The target is the transcriptional regulator MraZ from Chloroflexota.

Target sequence: MWGIVGGNAAMLGGQYECRLDQKGRIAVPAKLRKEFDAGLVLTRGVDKCLVLYSPTEWQKVAEKHSYSPFSPSKERMLNRLMFANSYELGLDGQGRIQIPPPLREHAQITDAVVIIGQNTYAEVWSKEQWDNQKLLIDEQAWQLAEGIEKR

Starting binder: SSPSVDFMVAMLEEDALESMRKVVKKHGLSKAQSINTLKNVIEFIKEEQPPDDPDAKEAIQNLEEFIEELENQ

The predicted pose of the binder on its target:
């Protein structure tokens, strides 16, 4: 039985399947939309996925990298890695976002998409890439259980 | 923050290997999870930075050194 989490509704969970349409759009799941009503940021993930941030969470990411005692060249490189592939987007009237072509290419998104809640952010995967990632997760769980048994 | 972001910060620290070991502990990462994430960070840097950028080279060297450390466990 699903309940509404009061107070701190920034907890994003669940898996949601959808499809990329002919204009390069995906529908953000209704359960996640309230976090994105004021806008969102879509970034390139380090994995072959995209990352979807609320403006509040994106501000936290930006603040971690806005003032640093580190050298300017290393700070500039980190800023480029974090920010150069970020896109500020809004939901359309049907709760959709248009995924920029460079991000579709990075995540290999052509049709079937899975959106994964990750507590404070969401990930956007092609279905094929997500299925591959799930296989890695399942194998790691089996290896952990095997390690416990052999003590 | 995600293990990938934490590795990107750690790879630039003065003691990058110790910083990356702390990332593994912080997130409870398995050896396989760590190596997969580190390889993805390397690919990400190569795609986003010029191949001769000295900071990118240092970061990749640190990531590769940590992968080797993990593989030898």
């Amino acid at each position: 039985m699903w309940g509404i989490v009061g107070g701190n509704a920034a907890m994003l969970g669940g898996q949601y399947e959808c499809r990329l349409d002919q204009k390069g759009r995906i529908a953000v799941p209704a359960k996640l939309r309230k976090e994105f009503d004021a806008g969102l940021v879509l970034t390139r993930g380090v994995d072959k996925c995209l990352v979807l941030y609320s403006p509040t969470e994106w501000q936290k990411v930006a603040e971690k990298h806005s003032y640093s005692p580190f050298s300017p060249s290393k700070e500039r490189m980190l800023n480029r890695l974090m920010f150069a592939n970020s896109y500020e987007l809004g939901l359309d009237g049907q709760g959709r976002i248009q995924i920029p072509p460079p991000l579709r290419e990075h995540a290999q998104i052509t049709d079937a998409v899975v959106i994964i809640g990750q507590n404070t952010y969401a990930e956007v995967w092609s279905k094929e890439q997500w299925d591959n990632q799930k296989l890695l997760i399942d194998e790691q769980a089996w290896q952990l259980a095997e390690g416990i048994e052999k003590r | 923050s995600s293990p990938s972001v934490d590795f990107m910060v750690a790879m630039l620290e003065e003691d990058a290997l110790e910083s990356m070991r702390k990332v593994v502990k912080k997130h409870g990462l398995s050896k396989a999870q760590s190596i997969n994430t580190l390889k993805n960070v390397i690919e990400f840097i190569k795609e986003e930075q010029p191949p001769d950028d000295p900071d990118a080279k240092e970061a990749i060297q640190n990531l590769e050194e940590f992968i080797e450390e993990l593989e030898n466990q």

All structures and outcomes here are computed rather than measured, and real binding may differ.

The first candidate is D55R, in helix 4 of the binder. The aspartate hydrogen-bonds to target S73 and lies against K74 and M77. D55R is likely a setback, and the starting design stands. The binder can no longer be placed on the target with confidence, so there are no new contacts to read, but a long, positive side chain is plausibly unwelcome near the target's K74 and R80.

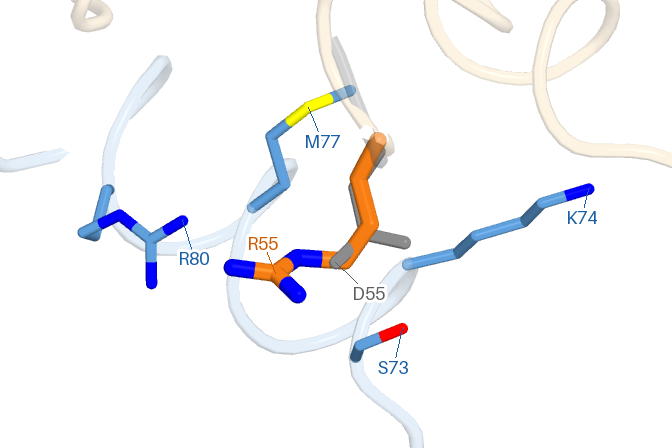
D55R beside target S73, K74, M77 and R80, with the old side chain in gray, the new one in orange and the target's residues in blue. Here and below, any dashes link polar atoms that lie close in one sampled model; the text counts only contacts that most of the models share.

M11H changes a helix 1 methionine that only grazes target M77 and L81. In this variant, predicted recognition of the target is poorer, and M11 stays. Again the position of the binder is uncertain. Histidine may be too polar or too rigid for the edge of a hydrophobic patch, though that is a guess.

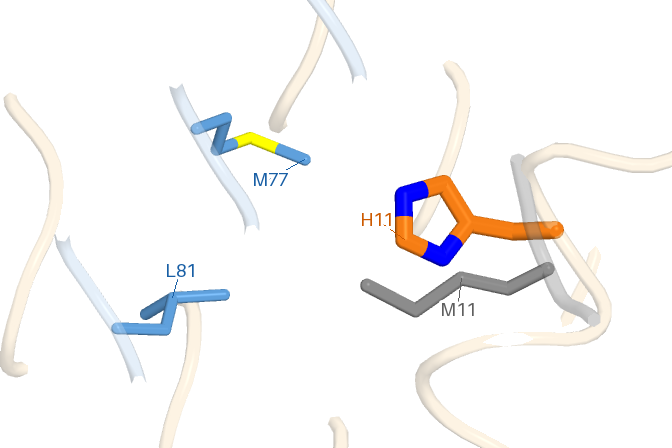
M11H with target M77 and L81.

E48L, in helix 3, replaces a glutamate that forms a salt bridge with target R44, hydrogen-bonds to N85 and rests on L81. Computationally, the binder carrying E48L binds far more favorably than the start, and it becomes the best design so far. The leucine sits against target R80 and L81. Elsewhere, binder V9 gains contact with target F70 and L78, and binder D6 pairs with K64, while D55 loses some packing. Covering L81 with a nonpolar side chain seems to be worth more than the polar bonds given up, which would have had to compete with water.

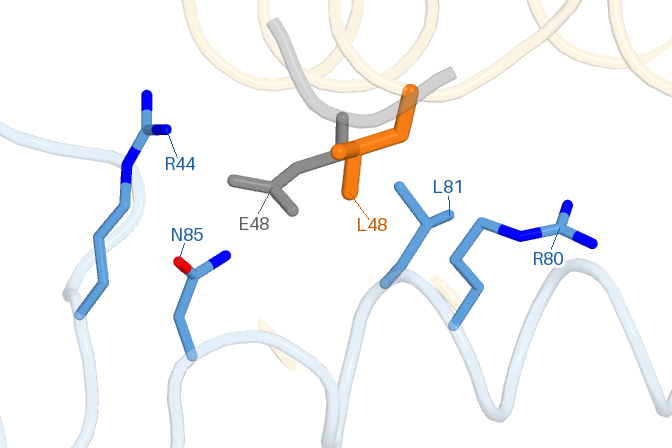
E48L with target R44, R80, L81 and N85.

Q73W alters the binder's last residue, which has no persistent contact with the target. Its predicted effect on binding is detrimental, and it is dropped. The tryptophan finds no lasting partner either, while helix 1 loses contacts with target V61, K64 and F70. Nothing local explains that distant change.

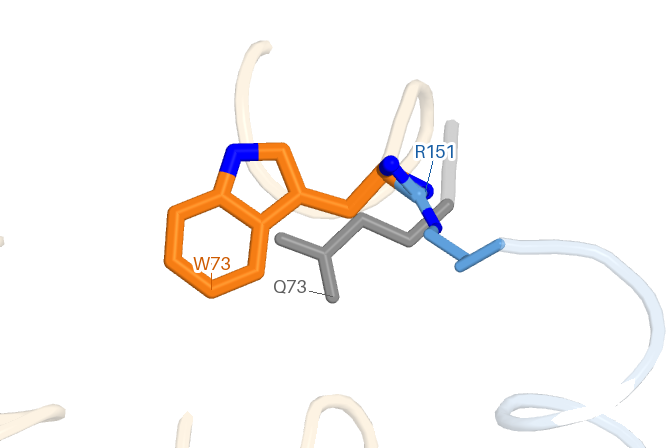
Q73W with target R151.

L48K revisits the leucine lying against target R80 and L81. Carrying L48K, the binder is expected to attach less firmly, so leucine is kept. The lysine still reaches L81, but it brings a positive charge close to target R44, and helix 3 loses contacts with L136 and D47. Repulsion is a likely contributor, although leucine outperforms both charges here, which suggests that nonpolar character matters most.

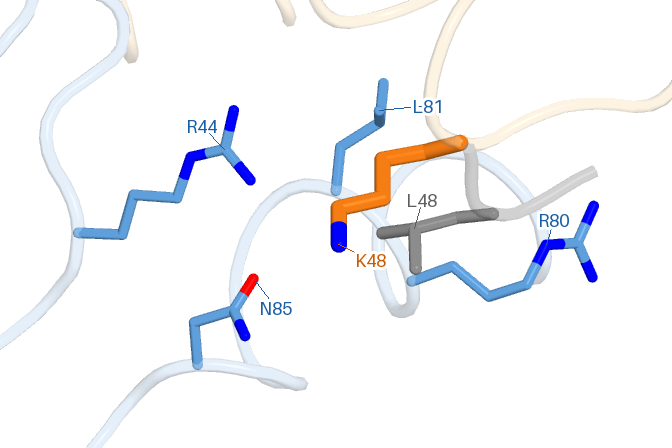
L48K with target R44, R80, L81 and N85.

S2P falls in the binder's N-terminal loop, where the serine hydrogen-bonds to target Y53 and touches Y121. With this substitution the predicted affinity rises, and S2P joins E48L in the best design so far. The hydrogen bond goes, as do a few helix 3 contacts, but the proline lies against both tyrosines. Its ring probably suits their aromatic surfaces, and it may also stiffen the approach to helix 1.

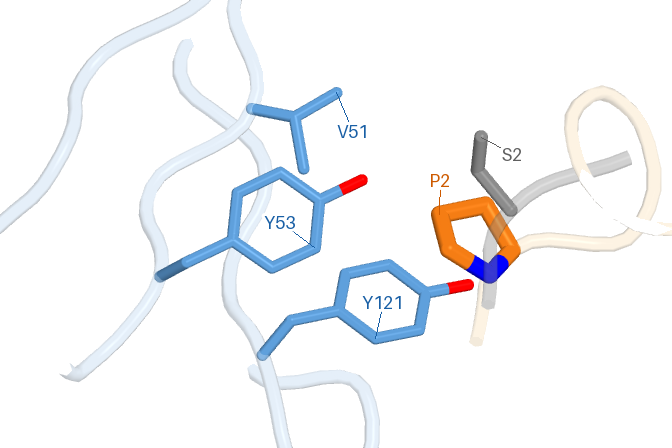
S2P with target V51, Y53 and Y121.

N40S shortens a helix 3 asparagine that touches target V46 and hydrogen-bonds to D47. It is likely a wash, and N40 remains. Serine makes both interactions too, so either small polar side chain appears adequate, even though some packing against target V46 and M77 is lost elsewhere.

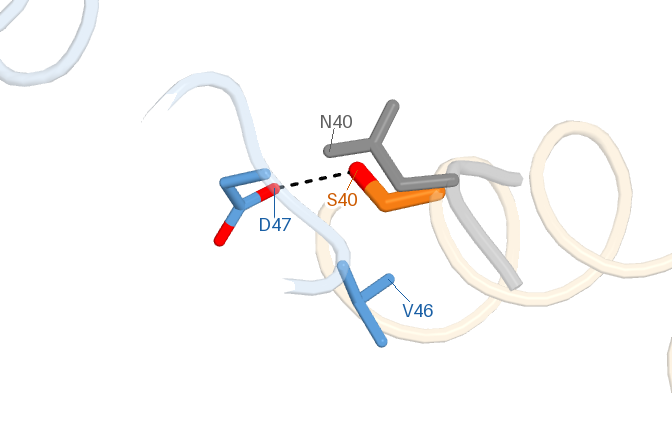
N40S with target V46 and D47.

L12Y changes a helix 1 leucine nestled among target F70, K74, M77 and L78, with a backbone hydrogen bond to K74. Modelled recognition is poorer in this variant, and it is set aside. Tyrosine reaches the same residues, but the backbone bond disappears. I suspect that the larger ring fits this hollow less well and disturbs the backbone's approach.

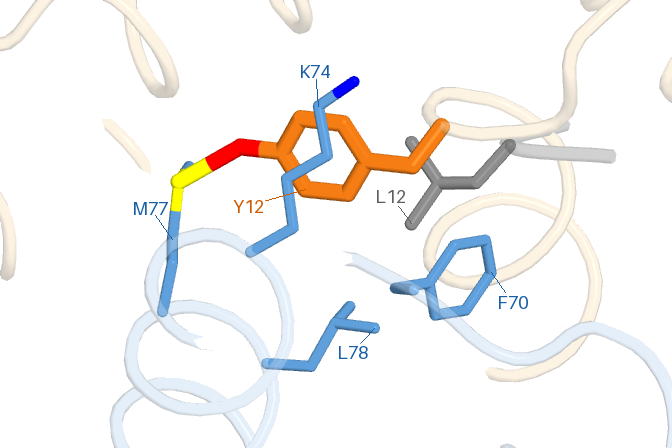
L12Y with target F70, K74, M77 and L78.

P2G removes the ring that rests on target Y53 and Y121. Computationally, this binder compares very unfavorably with the best design so far, and proline stays. Glycine only brushes Y121, and a new contact between binder S30 and target Q140 does not make up for it. The likely cost is both bare aromatic surface and a floppier N-terminus.

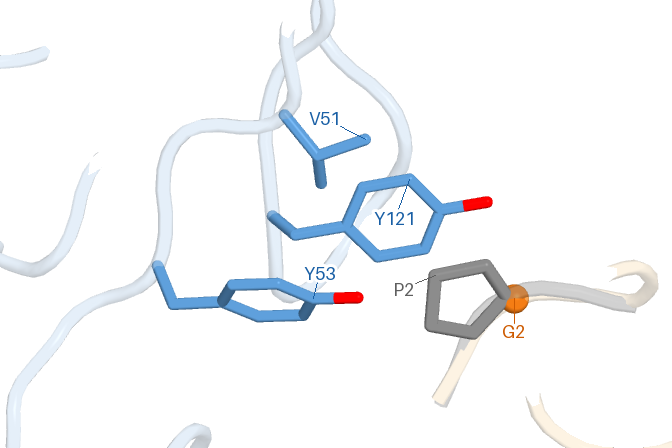
P2G with target V51, Y53 and Y121.

D55T replaces the aspartate that, in this background, hydrogen-bonds to target S73 and touches K74. For binding, the substitution is predicted to be neutral, and it is not carried forward. Threonine preserves both interactions and adds contact with M77. Evidently a negative charge is not required, and a hydroxyl can serve S73 just as well.

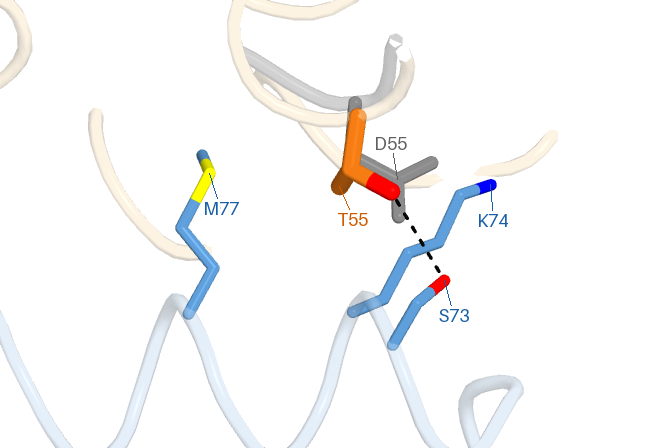
D55T with target S73, K74 and M77.

D55E lengthens the same aspartate beside target S73 and K74. The binder is expected to attach with about equal firmness, so D55 is retained. Glutamate keeps the hydrogen bond and the K74 contact, while binder E58 loses its salt bridge to K74. The position seems to accept acidic or neutral polar side chains of different lengths, in contrast to arginine.

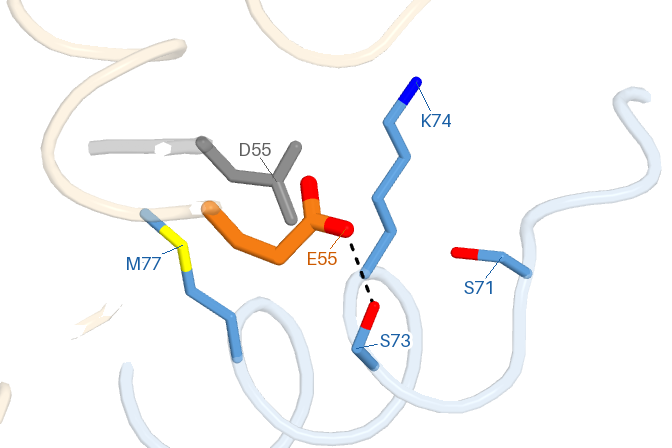
D55E with target S71, S73, K74 and M77.

F44M changes the binder's helix 3 phenylalanine, which spans target R44, V46 and L81. Predicted affinity holds steady, and the phenylalanine stays. Methionine keeps R44 and L81 but lets go of V46. Hydrophobic bulk therefore looks more important here than an aromatic ring.

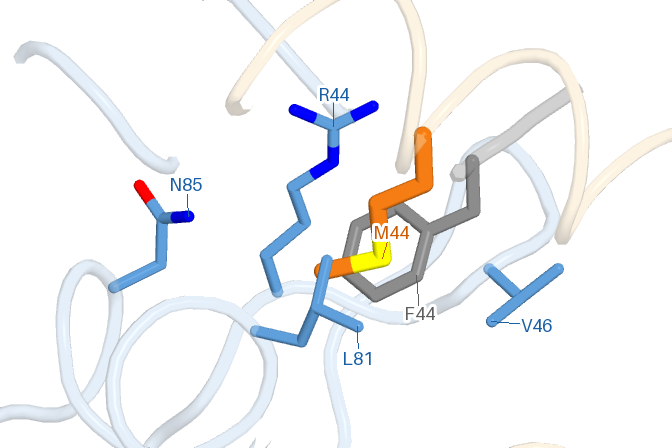
F44M with target R44, V46, L81 and N85.

Q49I lies in the loop after helix 3, where the glutamine touches target M77 and hydrogen-bonds to R80. It is likely an improvement, and it is added to the best design so far. Isoleucine contacts M77, R80 and L81, while binder I45 and A56 lose touch with M77 and D55 regains it. As at position 48, a polar bond is traded for nonpolar coverage, which this face of the target helix appears to prefer.

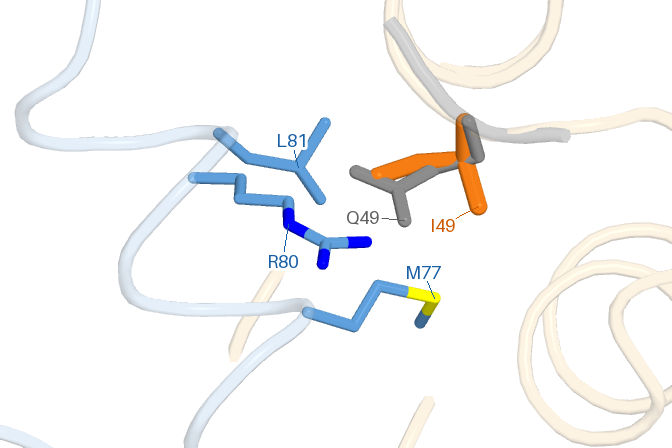
Q49I with target M77, R80 and L81.

S19A, in helix 2, changes a serine with no regular partner on the target. Predicted recognition is poorer, and the serine is kept. Alanine makes no lasting contact either, yet binder P2 slips off target Y53. The effect is presumably indirect, and the contacts do not reveal how it arises.

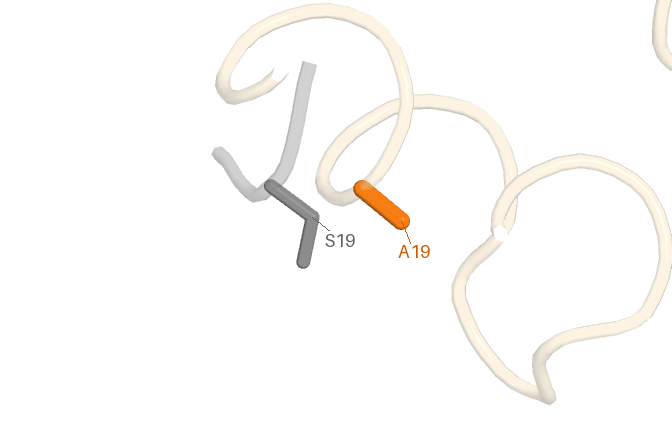
S19A, with no target residue close enough to be drawn.

S4A changes a helix 1 serine resting on target V46. Computationally, this binder performs comparably to the best design so far, which is left unchanged. Alanine holds the same contact, suggesting that the hydroxyl is dispensable. Farther off, binder N36 picks up target I137 and binder V9 loses L78.

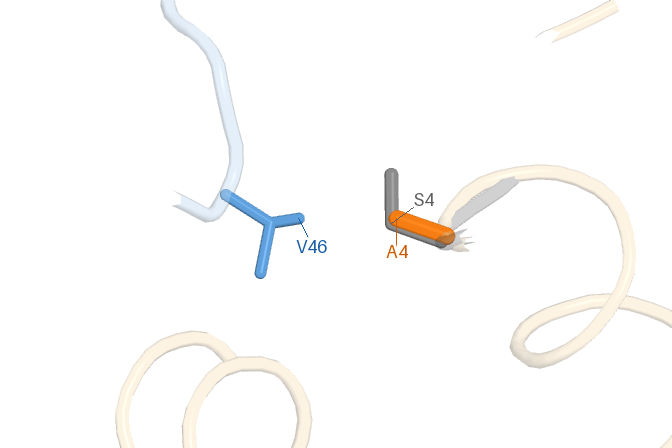
S4A with target V46.

P51E replaces a proline in the loop before helix 4 that has no consistent contact with the target. Its predicted effect on binding is neutral, and it is not adopted. The glutamate also stays unengaged, so its charge seems to find nothing useful to do.

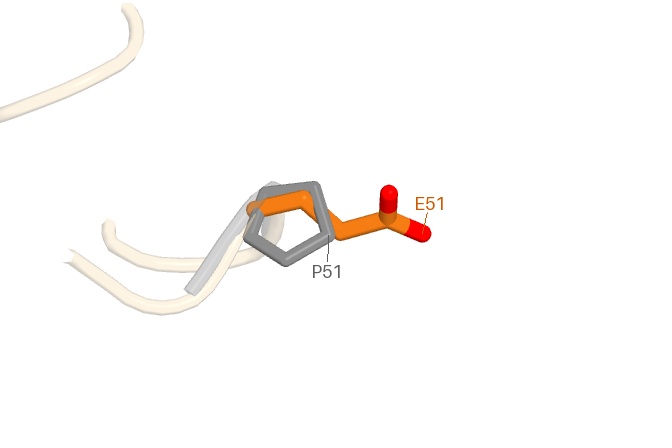
P51E, with no target residue near enough to be shown.

P2R returns to the proline against target Y53 and Y121. Carrying P2R, the binder is expected to attach less firmly, and proline is again retained. Arginine does engage the site, touching V51 and Y121 and hydrogen-bonding to Y53. But serine offered that hydrogen bond too, and the series suggests that a compact, rigid ring is worth more than a polar bond or a longer reach.

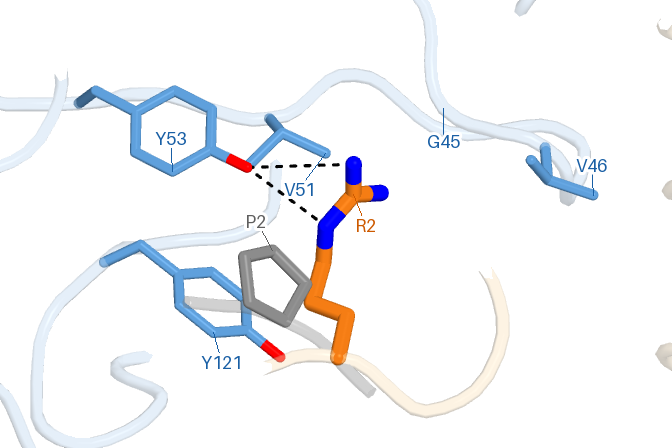
P2R with target G45, V46, V51, Y53 and Y121.

V9Q changes a helix 1 valine that meets target F70 and L78. Predicted affinity holds steady, so valine stays. Glutamine gives up F70, keeps L78, and lies along K64 while hydrogen-bonding to its backbone. Binder E13 also gains a hydrogen bond to target S66. The polar gains may roughly offset the lost hydrophobic contact.

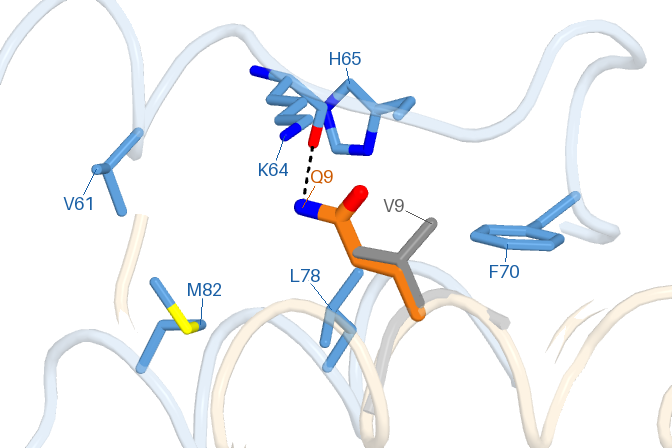
V9Q with target V61, K64, H65, F70, L78 and M82.

N36Q/V41L/I45T changes three helix 3 residues together, which respectively touch target L136, V46 and L81. The combination is likely an improvement, and it becomes the best design so far. Q36 keeps L136 and adds a hydrogen bond to target Q133, L41 stays on V46, and T45 only skims M77 and L81. Binder T37 recovers its hydrogen bond to target D47, and A56 takes over from D55 against M77. Helix 3 may be better seated, but no single substitution can be credited, since none is tested alone.

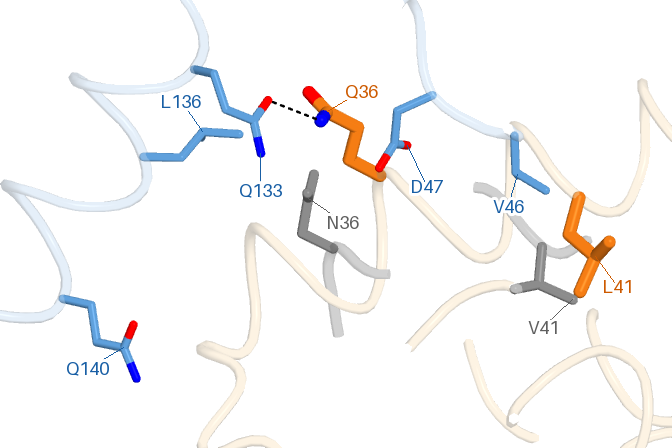
N36Q and V41L with target V46, D47, Q133, L136 and Q140.

The best design overall is thus S2P/N36Q/V41L/I45T/E48L/Q49I. It has a confidently modelled interface and is predicted to bind far better than the start.

Final binder: SPPSVDFMVAMLEEDALESMRKVVKKHGLSKAQSIQTLKNLIEFTKELIPPDDPDAKEAIQNLEEFIEELENQ

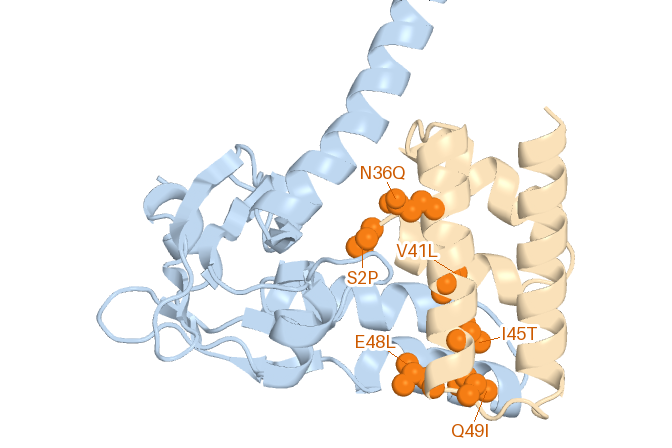
The whole final complex, with the target in pale blue, the binder in pale orange and the side chains that differ from the start as orange spheres.

What the predictions favor against MraZ is mainly well-fitted nonpolar coverage. Target M77, R80 and L81 are best met by aliphatic residues, leucine at binder position 48 and isoleucine at 49, even at the price of a salt bridge or hydrogen bonds. Phenylalanine or methionine serves alongside them at 44. The hollow formed by target F70, K74, M77 and L78 prefers leucine to tyrosine at binder position 12, and target Y53 and Y121 prefer proline at position 2 to serine, arginine and especially glycine.

The polar contacts are more forgiving. The predictions accept asparagine or serine at binder position 40, facing target D47, and aspartate, glutamate or threonine at 55, facing target S73. Position 4 takes serine or alanine, and position 9 valine or glutamine. Q36, L41 and T45 are supported only as a set.

The predictions disfavor positive charge at binder positions 48 and 55, near the target's R44, R80 and K74, and histidine in place of binder M11. They also caution against treating residues outside the interface as free to change, since both S19A and Q73W weaken modelled binding without making any lasting contact with the target.